# Variants of a minibinder against superoxide dismutase [Cu-Zn]

Target, superoxide dismutase [Cu-Zn]: MVNALVLLKGAVSGLIMFSQEYGIAGTNISGKISGLAPGKHGFHIHESGNITAGCTGAGSHYNPFNLTHGSPADTNRHVGDLGNILADSNGVALFNFTDPLVALAGRYSVVGRAVVIHADEDDLGKGGFTDSLTTGHAGGRVACGVISVVRPN

Starting binder: SEERIRELREGLSDLEDMAEMFERFIENAKKEGAEKSPEGRKQLKKARKDYNNVIAIAEERKRLLAEAAQ

This is the structural model for those sequences.
Amino acid sequence: MVNALVLLKGAVSGLIMFSQEYGIAGTNISGKISGLAPGKHGFHIHESGNITAGCTGAGSHYNPFNLTHGSPADTNRHVGDLGNILADSNGVALFNFTDPLVALAGRYSVVGRAVVIHADEDDLGKGGFTDSLTTGHAGGRVACGVISVVRPN
Amino acid sequence: SEERIRELREGLSDLEDMAEMFERFIENAKKEGAEKSPEGRKQLKKARKDYNNVIAIAEERKRLLAEAAQ
């Protein structure tokens, strides 16, 4: 079992956990994030973990297969295209899902890259805006954190 | 140009890796008994569709590579 986590600090804060069984495709992604405006927020893995100067340093969505932006339900998607998380009326998002393309080891590993939470809803590539097929028209970046491997005990 | 051909070949290799990830996901899901439940059958149907779509994208890239080599 490979485990990784993302710690989000600041006004939007929380913990995201990644878990993948050795030699088995598919990664479980779960978390609890507080401080969000109620509603849907774009939830993406970006290519760079260098967020020392802020979340813009994370760069673009992690897109190793050179495809356009989509949803986890689409074939034509970035590896980092994890759709939306839903914040309740208290600003808390809870989620738990499995993604077939996110990996914690090997050539396409997301370890050392960054999760970014966006201000607005990801239109999943379907909104008809000029940036629907690149960013999902999800707006600014309200939180980010580096995906770090958790050492076993 | 040589650079365009290199980029198309690398992109094709990456798409072949993506197809393999879906194939391995399908194999694992079947080993875990996914075909025995409605949720598992839906998951397998989606993964098989994704595999076929990636193959189609890779075939388009092969056509582009052949054109660039002429």
């Amino acid at each position: 079992m490979v485990n990784a986590l993302v710690l989000l600090k600041g006004a939007v804060s929380g913990l995201i956990m990644f878990s993948q069984e050795y030699g088995i495709a598919g990664t479980n992604i779960s978390g609890k994030i507080s401080g969000l405006a109620p509603g849907k927020h774009g939830f993406h893995i970006h290519e760079s973990g260098n967020i020392t100067a802020g979340c813009t340093g994370a760069g673009s969505h992690y897109n190793p297969f050179n495809l356009t932006h989509g949803s986890p339900a689409d074939t034509n998607r970035h590896v980092g295209d994890l759709g939306n998380i839903l914040a309740d009326s208290n600003g808390v998002a809870l989620f738990n899902f499995t993604d077939p393309l996110v990996a914690l080891a090997g050539r396409y590993s997301v370890v050392g890259r960054a999760v970014v939470i966006h201000a607005d809803e990801d239109d999943l590539g379907k909104g008809g805006f000029t940036d629907s097929l690149t960013t999902g028209h999800a707006g600014g970046r309200v939180a980010c954190g580096v995906i770090s491997v958790v050492r076993p005990n | 140009s040589e650079e365009r051909i290199r980029e198309l070949r690398e992109g094709l290799s990456d798409l072949e890796d993506m197809a393999e990830m879906f194939e391995r996901f399908i194999e694992n899901a079947k080993k875990e008994g996914a075909e025995k439940s409605p949720e598992g059958r839906k998951q397998l149907k989606k993964a098989r569709k994704d595999y076929n779509n990636v193959i189609a994208i890779a075939e388009e890239r092969k056509r582009l590579l052949a054109e660039a080599a002429q």

All structures and outcomes here are computational predictions for the binding interface, not measurements.

## p.Asp50Leu and p.Ile57Ala

What happens when binder helix 2 trades Asp50, which hydrogen-bonds to target Thr75, for leucine, and Ile57, which grazes target Asn76, for alanine?

Predicted affinity falls, and the starting design remains the incumbent. No reliable pose emerges. Losing the hydrogen bond may matter, but neither mutation can be blamed separately.

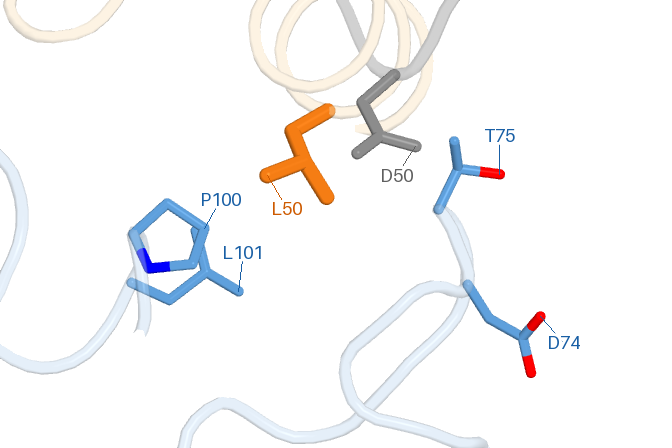
Binder p.Asp50Leu, old side chain gray and new orange, with target Asp74, Thr75, Pro100 and Leu101 in blue. In every panel, a dashed line is a polar contact in that particular model; the text counts only contacts that most of the models share.

## p.Asp14Asn and p.Lys31Arg

On binder helix 1, Asp14 touches target Phe65, salt-bridges Arg107 and hydrogen-bonds to Tyr108, while binder Lys31 has no steady partner. What do asparagine and arginine, respectively, do?

They are predicted to strengthen binding, and both carry forward. Asn14 keeps Phe65 and exchanges its other contacts for a hydrogen bond to target Pro64's backbone. Arg31 stays unengaged, making Asn14 the likelier, though unproven, contributor.

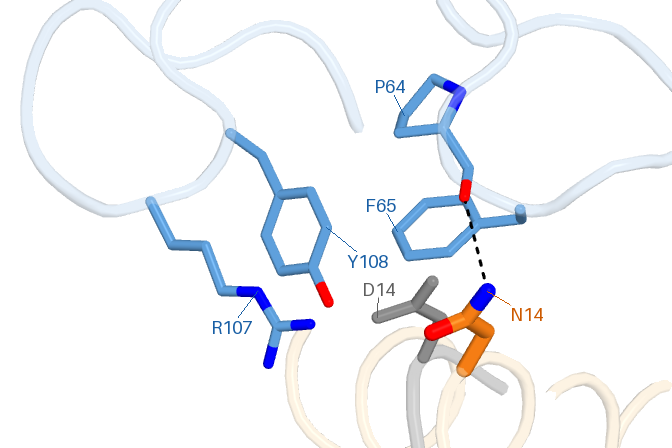
Binder p.Asp14Asn with target Pro64, Phe65, Arg107 and Tyr108.

## p.Asp50Gln

What if binder Asp50, hydrogen-bonded to target Thr75, becomes glutamine?

Predicted affinity rises, making this variant the incumbent. Gln50 hydrogen-bonds to the backbone of target Pro72, Ala73 and Asp74 and rests against the latter two. The longer, neutral amide can donate hydrogen bonds, which probably suits this loop. Binder Asn14 and Lys46 meanwhile lose their bonds to the target backbone.

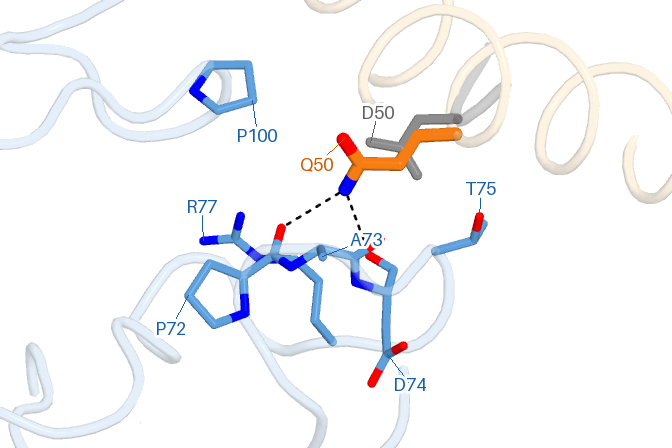
Binder p.Asp50Gln with target Pro72, Ala73, Asp74, Thr75, Arg77 and Pro100.

## p.Glu32Lys

Binder Glu32, on helix 1, sits near the likewise negative target Glu21. What does reversing its charge do?

Predicted affinity is essentially unchanged, so Glu32 stays. Lys32 forms a salt bridge with Glu21, but such pairs often gain little when water competes for them.

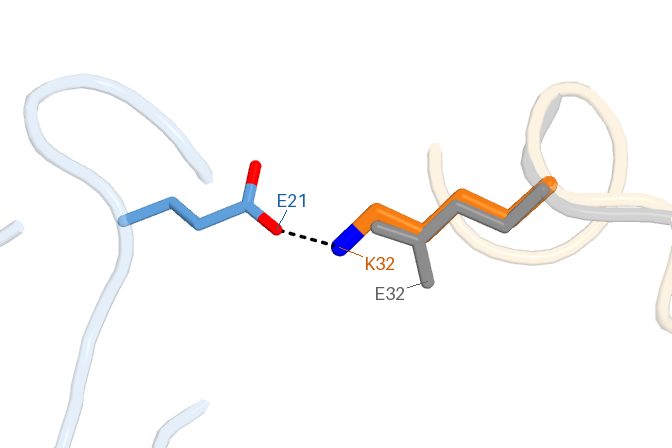
Binder p.Glu32Lys with target Glu21.

## p.Arg24Gln

Binder Arg24, on helix 1, only brushes target Ala25. How does glutamine compare?

The variant is predicted to bind far more weakly and is set aside. Its placement is uncertain, and arginine's faint contact does not explain the loss.

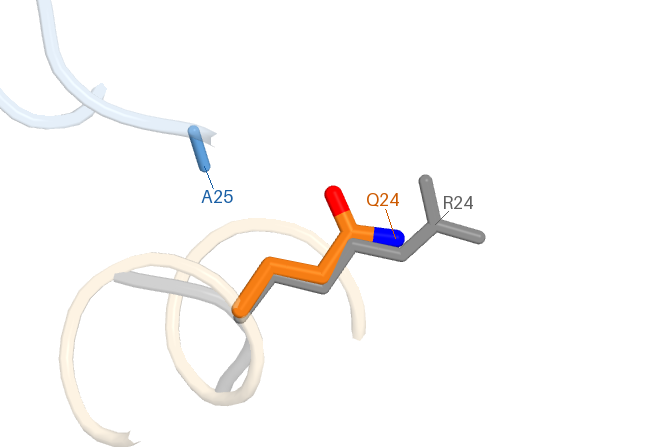
Binder p.Arg24Gln, overlaid on the earlier pose, with target Ala25.

## p.Asp17Trp

Binder Asp17, on helix 1, salt-bridges target Arg107 and both touches and hydrogen-bonds to Tyr108. What happens with tryptophan?

Predicted affinity falls sharply, and no dependable pose results. The bulky, uncharged ring cannot form the salt bridge and may crowd the site.

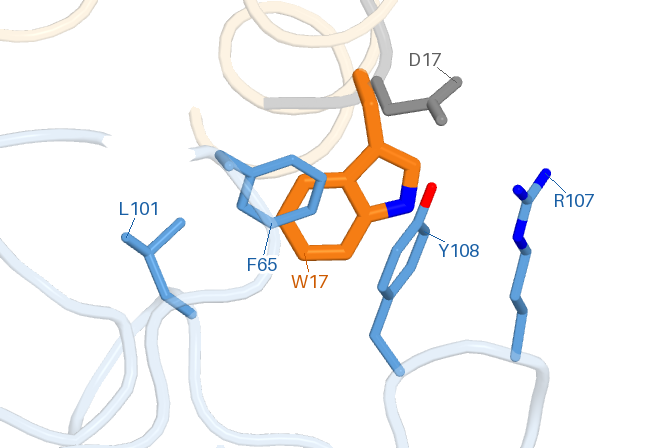
Binder p.Asp17Trp with target Phe65, Leu101, Arg107 and Tyr108.

## p.Asp17Glu

What if binder Asp17 becomes glutamate, keeping a negative charge for target Arg107 and Tyr108?

This too is expected to hurt greatly, and the pose is unresolved. Charge alone appears insufficient, as the extra methylene may misplace the carboxylate.

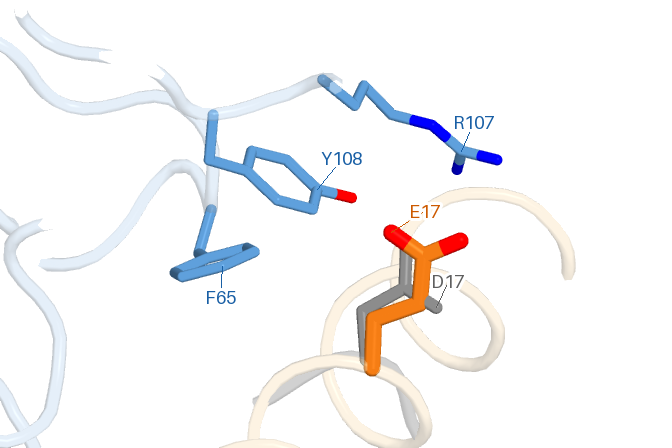
Binder p.Asp17Glu, overlaid on the earlier pose, with target Phe65, Arg107 and Tyr108.

## p.Met18Ala

Binder Met18, on helix 1, lies against target Phe65 and Leu67. What does trimming it to alanine do?

Predicted affinity is far lower, with no trustworthy pose. A methyl group is probably too short to cover this hydrophobic patch.

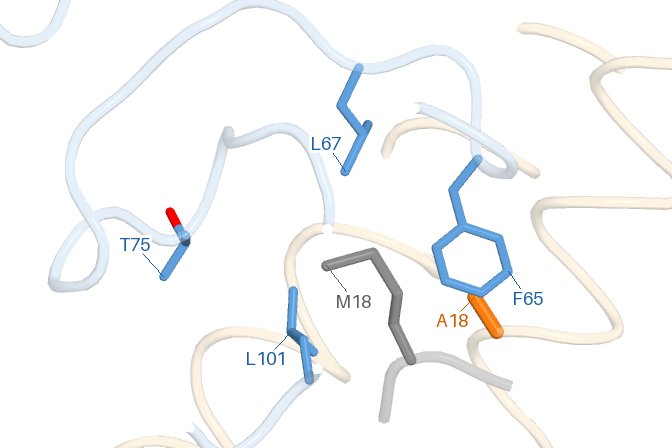
Binder p.Met18Ala with target Phe65, Leu67, Thr75 and Leu101.

## p.Asp17Pro

How does proline fare in place of binder Asp17, the partner of target Arg107 and Tyr108?

It is predicted to weaken binding severely, leaving the pose in doubt. Besides removing the carboxylate, proline lacks a backbone amide hydrogen and may distort helix 1.

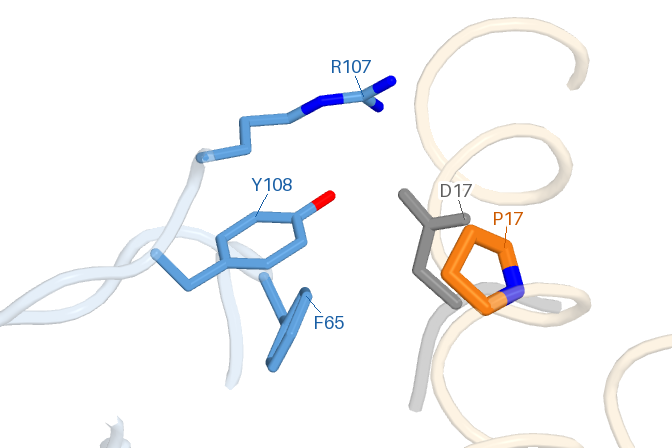
Binder p.Asp17Pro, overlaid on the earlier pose, with target Phe65, Arg107 and Tyr108.

## p.Met18Lys

What if lysine, similarly long and flexible, replaces binder Met18 against target Phe65 and Leu67?

Predicted affinity falls steeply, so Met18 stays. The variant cannot be placed reliably. Burying a charge is costly, and together with the alanine result this suggests the patch needs both reach and nonpolar character.

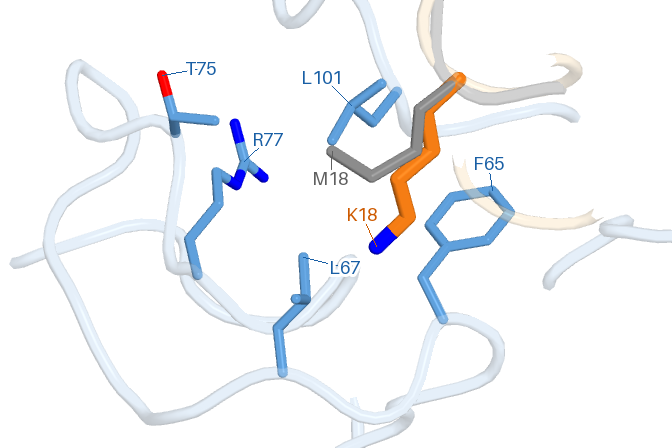
Binder p.Met18Lys, overlaid on the earlier pose, with target Phe65, Leu67, Thr75, Arg77 and Leu101.

## p.Asn53His

Binder Asn53, on helix 2, touches and hydrogen-bonds to target Thr75. How does histidine compare?

The variant is predicted to bind much more weakly and has no settled pose. Histidine can hydrogen-bond, but its ring may not fit where the small amide does.

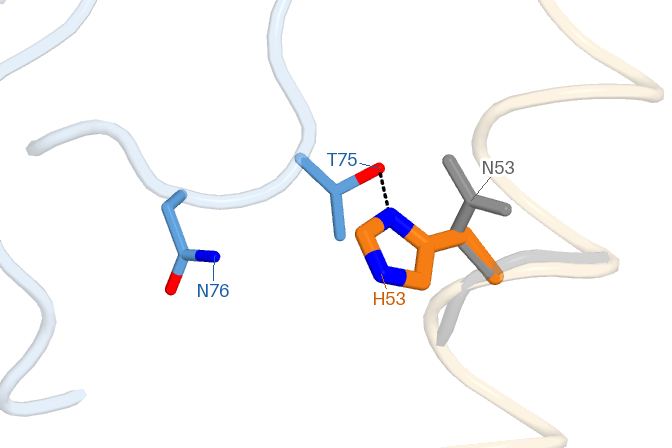
Binder p.Asn53His with target Thr75 and Asn76.

## p.Asn53Leu

What about leucine, closer in size to binder Asn53, beside target Thr75?

Predicted affinity is again far lower, and Asn53 stays. The new contacts are uncertain, but both replacements point to a need for a compact polar group.

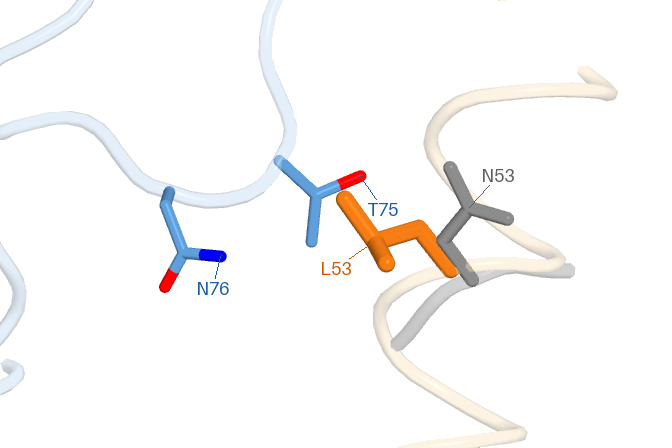
Binder p.Asn53Leu, overlaid on the earlier pose, with target Thr75 and Asn76.

## p.Ile57Lys

In the incumbent, binder Ile57 just grazes target Thr75. What does lysine do there?

It is predicted to strengthen binding and joins the incumbent. Lys57 rests against target Thr75 and hydrogen-bonds to Asn76. Its length and amino tip probably suit this polar loop better than a branched hydrocarbon.

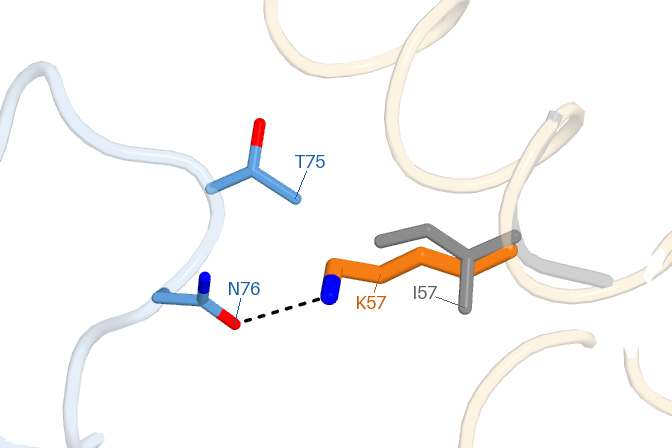
Binder p.Ile57Lys with target Thr75 and Asn76.

## p.Arg24Met and p.Glu32Phe

Binder Arg24 brushes target Ala25, and binder Glu32 lies near target Glu21. What if both turn hydrophobic?

Predicted affinity falls sharply, and neither mutation is kept. Met24 contacts target Phe65 and Tyr108, while Phe32 meets target Val2, Gln20 and Ala105 and forms a backbone-to-backbone hydrogen bond with Gly23. However, binder Lys46 leaves target Ala73, and binder Lys57 loses its bond to target Asn76. Removing Arg24 may contribute, given the glutamine result, but the effects cannot be separated.

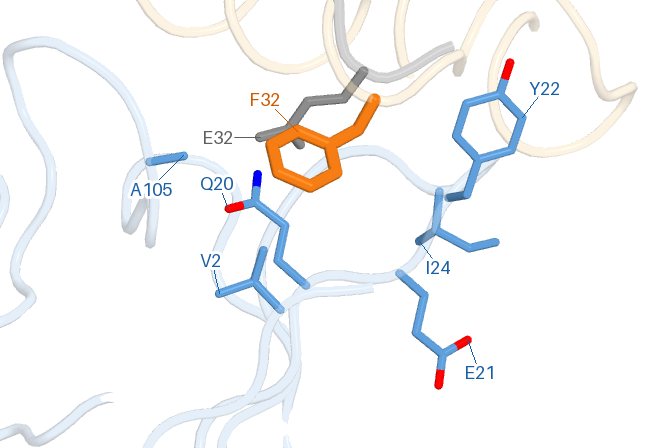
Binder p.Glu32Phe, the old binder overlaid on the new pose, with target Val2, Gln20, Glu21, Tyr22, Ile24 and Ala105.

## p.Phe25Ala

Binder Phe25, on helix 1, covers target Ala25, Gly26, Thr98 and Pro100. What happens when it shrinks to alanine?

This is expected to hurt, so the incumbent stands. The alanine reaches only Pro100, and binder Asn28 and Lys46 lose target Ile24 and Ala73, respectively. Binder Asn14 and Asp17 gain contacts with target Phe65, and binder Met21 with target Tyr108, apparently without making up the loss.

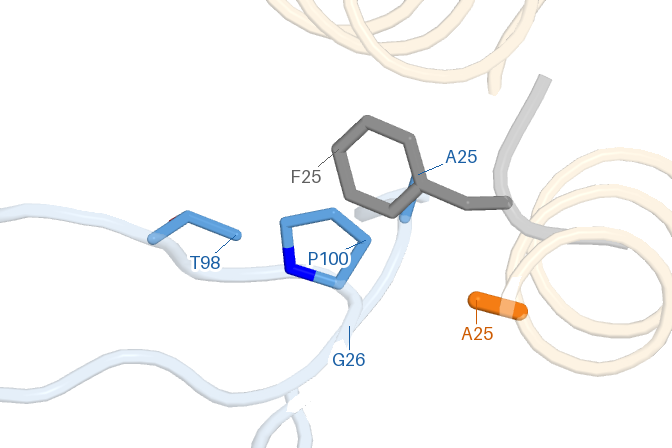
Binder p.Phe25Ala with target Ala25, Gly26, Thr98 and Pro100.

## p.Asp17Leu

Binder Asp17 still engages target Arg107 and Tyr108. How does the similarly branched leucine fare?

Predicted affinity is much lower, with no credible pose, so Asp17 stays. The replacements together suggest that this arrangement needs a side chain both short and acidic.

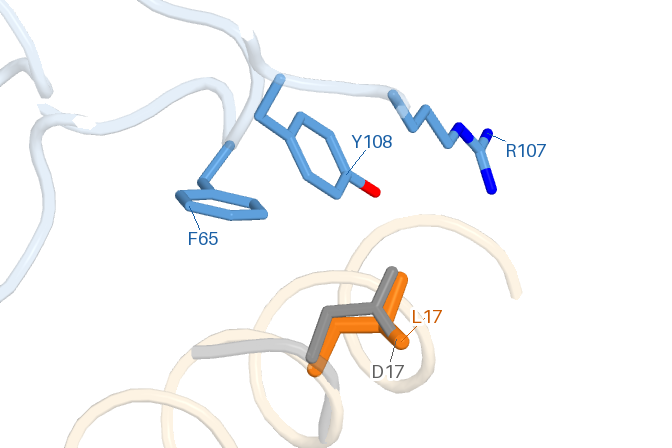
Binder p.Asp17Leu with target Phe65, Arg107 and Tyr108.

## p.Phe25Val

What if valine replaces binder Phe25 over target Ala25, Gly26, Thr98 and Pro100?

The variant is predicted to bind more tightly and becomes the incumbent. Val25 touches only target Ala25. Binder Asn14 gains a hydrogen bond to target Phe65's backbone, and binder Met21 reaches target Tyr108. Binder Asp17 moves against target Phe65, giving up Arg107 and Tyr108. Valine may let the helix resettle while retaining bulk that alanine lacks, though the contacts do not fully explain the difference.

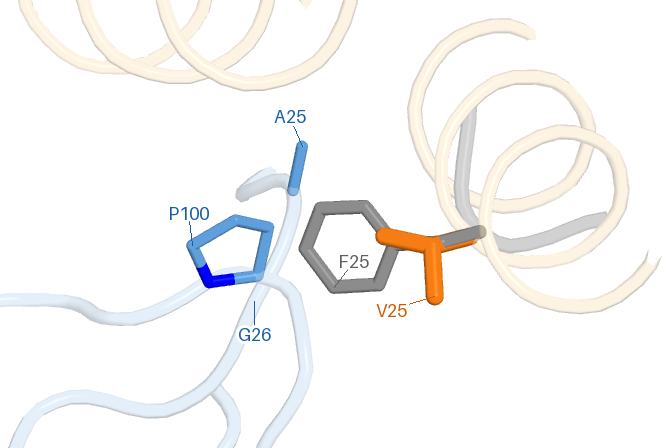
Binder p.Phe25Val, the old binder overlaid on the new pose, with target Ala25, Gly26 and Pro100.

## p.Glu32Ser

Binder Glu32 now touches target Tyr22 and hydrogen-bonds to Gly23's backbone. What changes with serine?

Predicted affinity holds about level, and Glu32 stays. Ser32 makes the same contacts, suggesting that they need neither glutamate's length nor its charge.

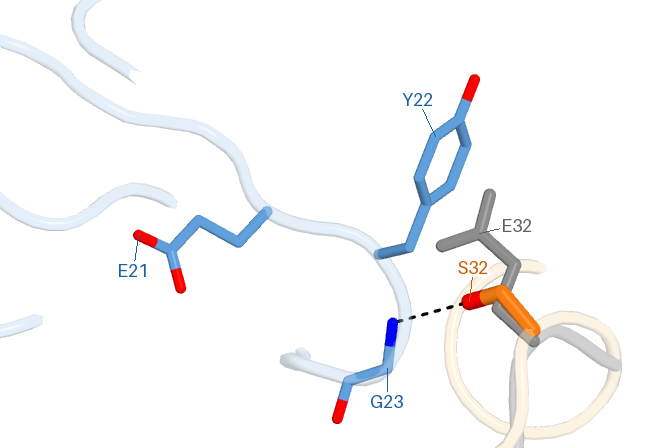
Binder p.Glu32Ser with target Glu21, Tyr22 and Gly23.

## p.Glu10Lys and p.Phe22Met

On helix 1, binder Glu10 skims target Asn66, and binder Phe22 lies against target Pro100 and Leu101. What do lysine and methionine, respectively, do?

Predicted affinity is about the same, and the incumbent stands. Lys10 still skims Asn66, Met22 keeps only Leu101, and binder Asn53 regains contact with target Thr75. The mutations may each be neutral or may offset one another.

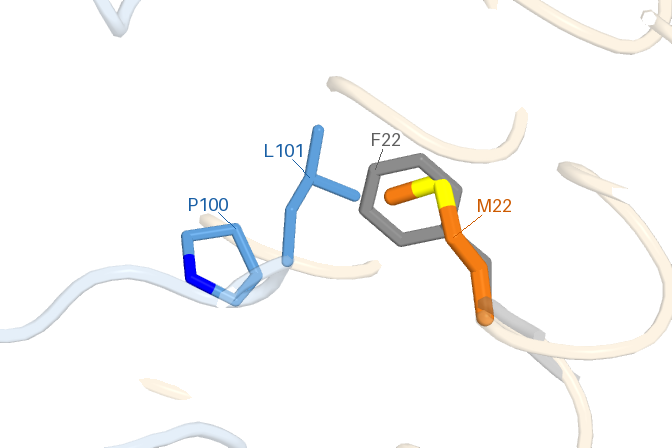
Binder p.Phe22Met with target Pro100 and Leu101.

## p.Asp14Asn, p.Phe25Val, p.Lys31Arg, p.Asp50Gln and p.Ile57Lys together

The best design overall carries these mutations and is predicted to bind far more tightly than the start.

Final binder: SEERIRELREGLSNLEDMAEMFERVIENAKREGAEKSPEGRKQLKKARKQYNNVIAKAEERKRLLAEAAQ

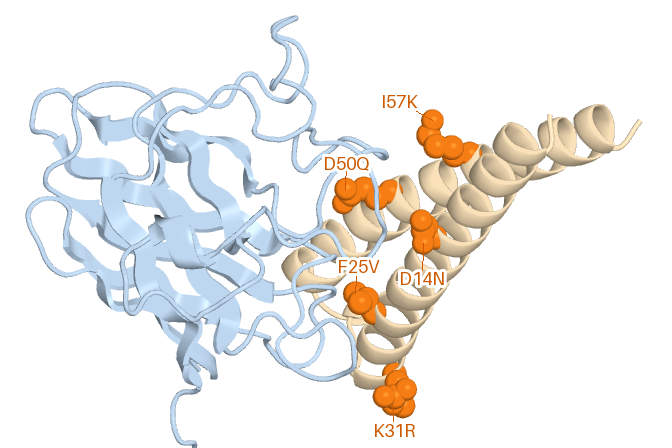
The final complex, target pale blue and binder pale orange, with side chains that differ from the start as orange spheres.

What does this target want from a binder?

On helix 1, the predictions favor a nonpolar face of Met18, Met21 and Phe22 over target Phe65, Leu67, Pro100, Leu101 and Tyr108, flanked by binder Asn14 and Asp17. At binder position 25, they prefer valine to either phenylalanine or alanine. On helix 2, they favor long hydrogen-bond donors, Gln50 and Lys57, along the target loop from Pro72 to Asn76. Binder position 32 tolerates lysine or serine without benefit.

The predictions disfavor shortening or charging binder Met18 and replacing binder Asp17, Arg24 or Asn53. Those comparisons all have Phe25 in place, and the final pose lacks Asp17's salt bridge and any steady contact from Arg24 or Asn53. Keeping these residues is still the choice the predictions support, even where contacts do not show why.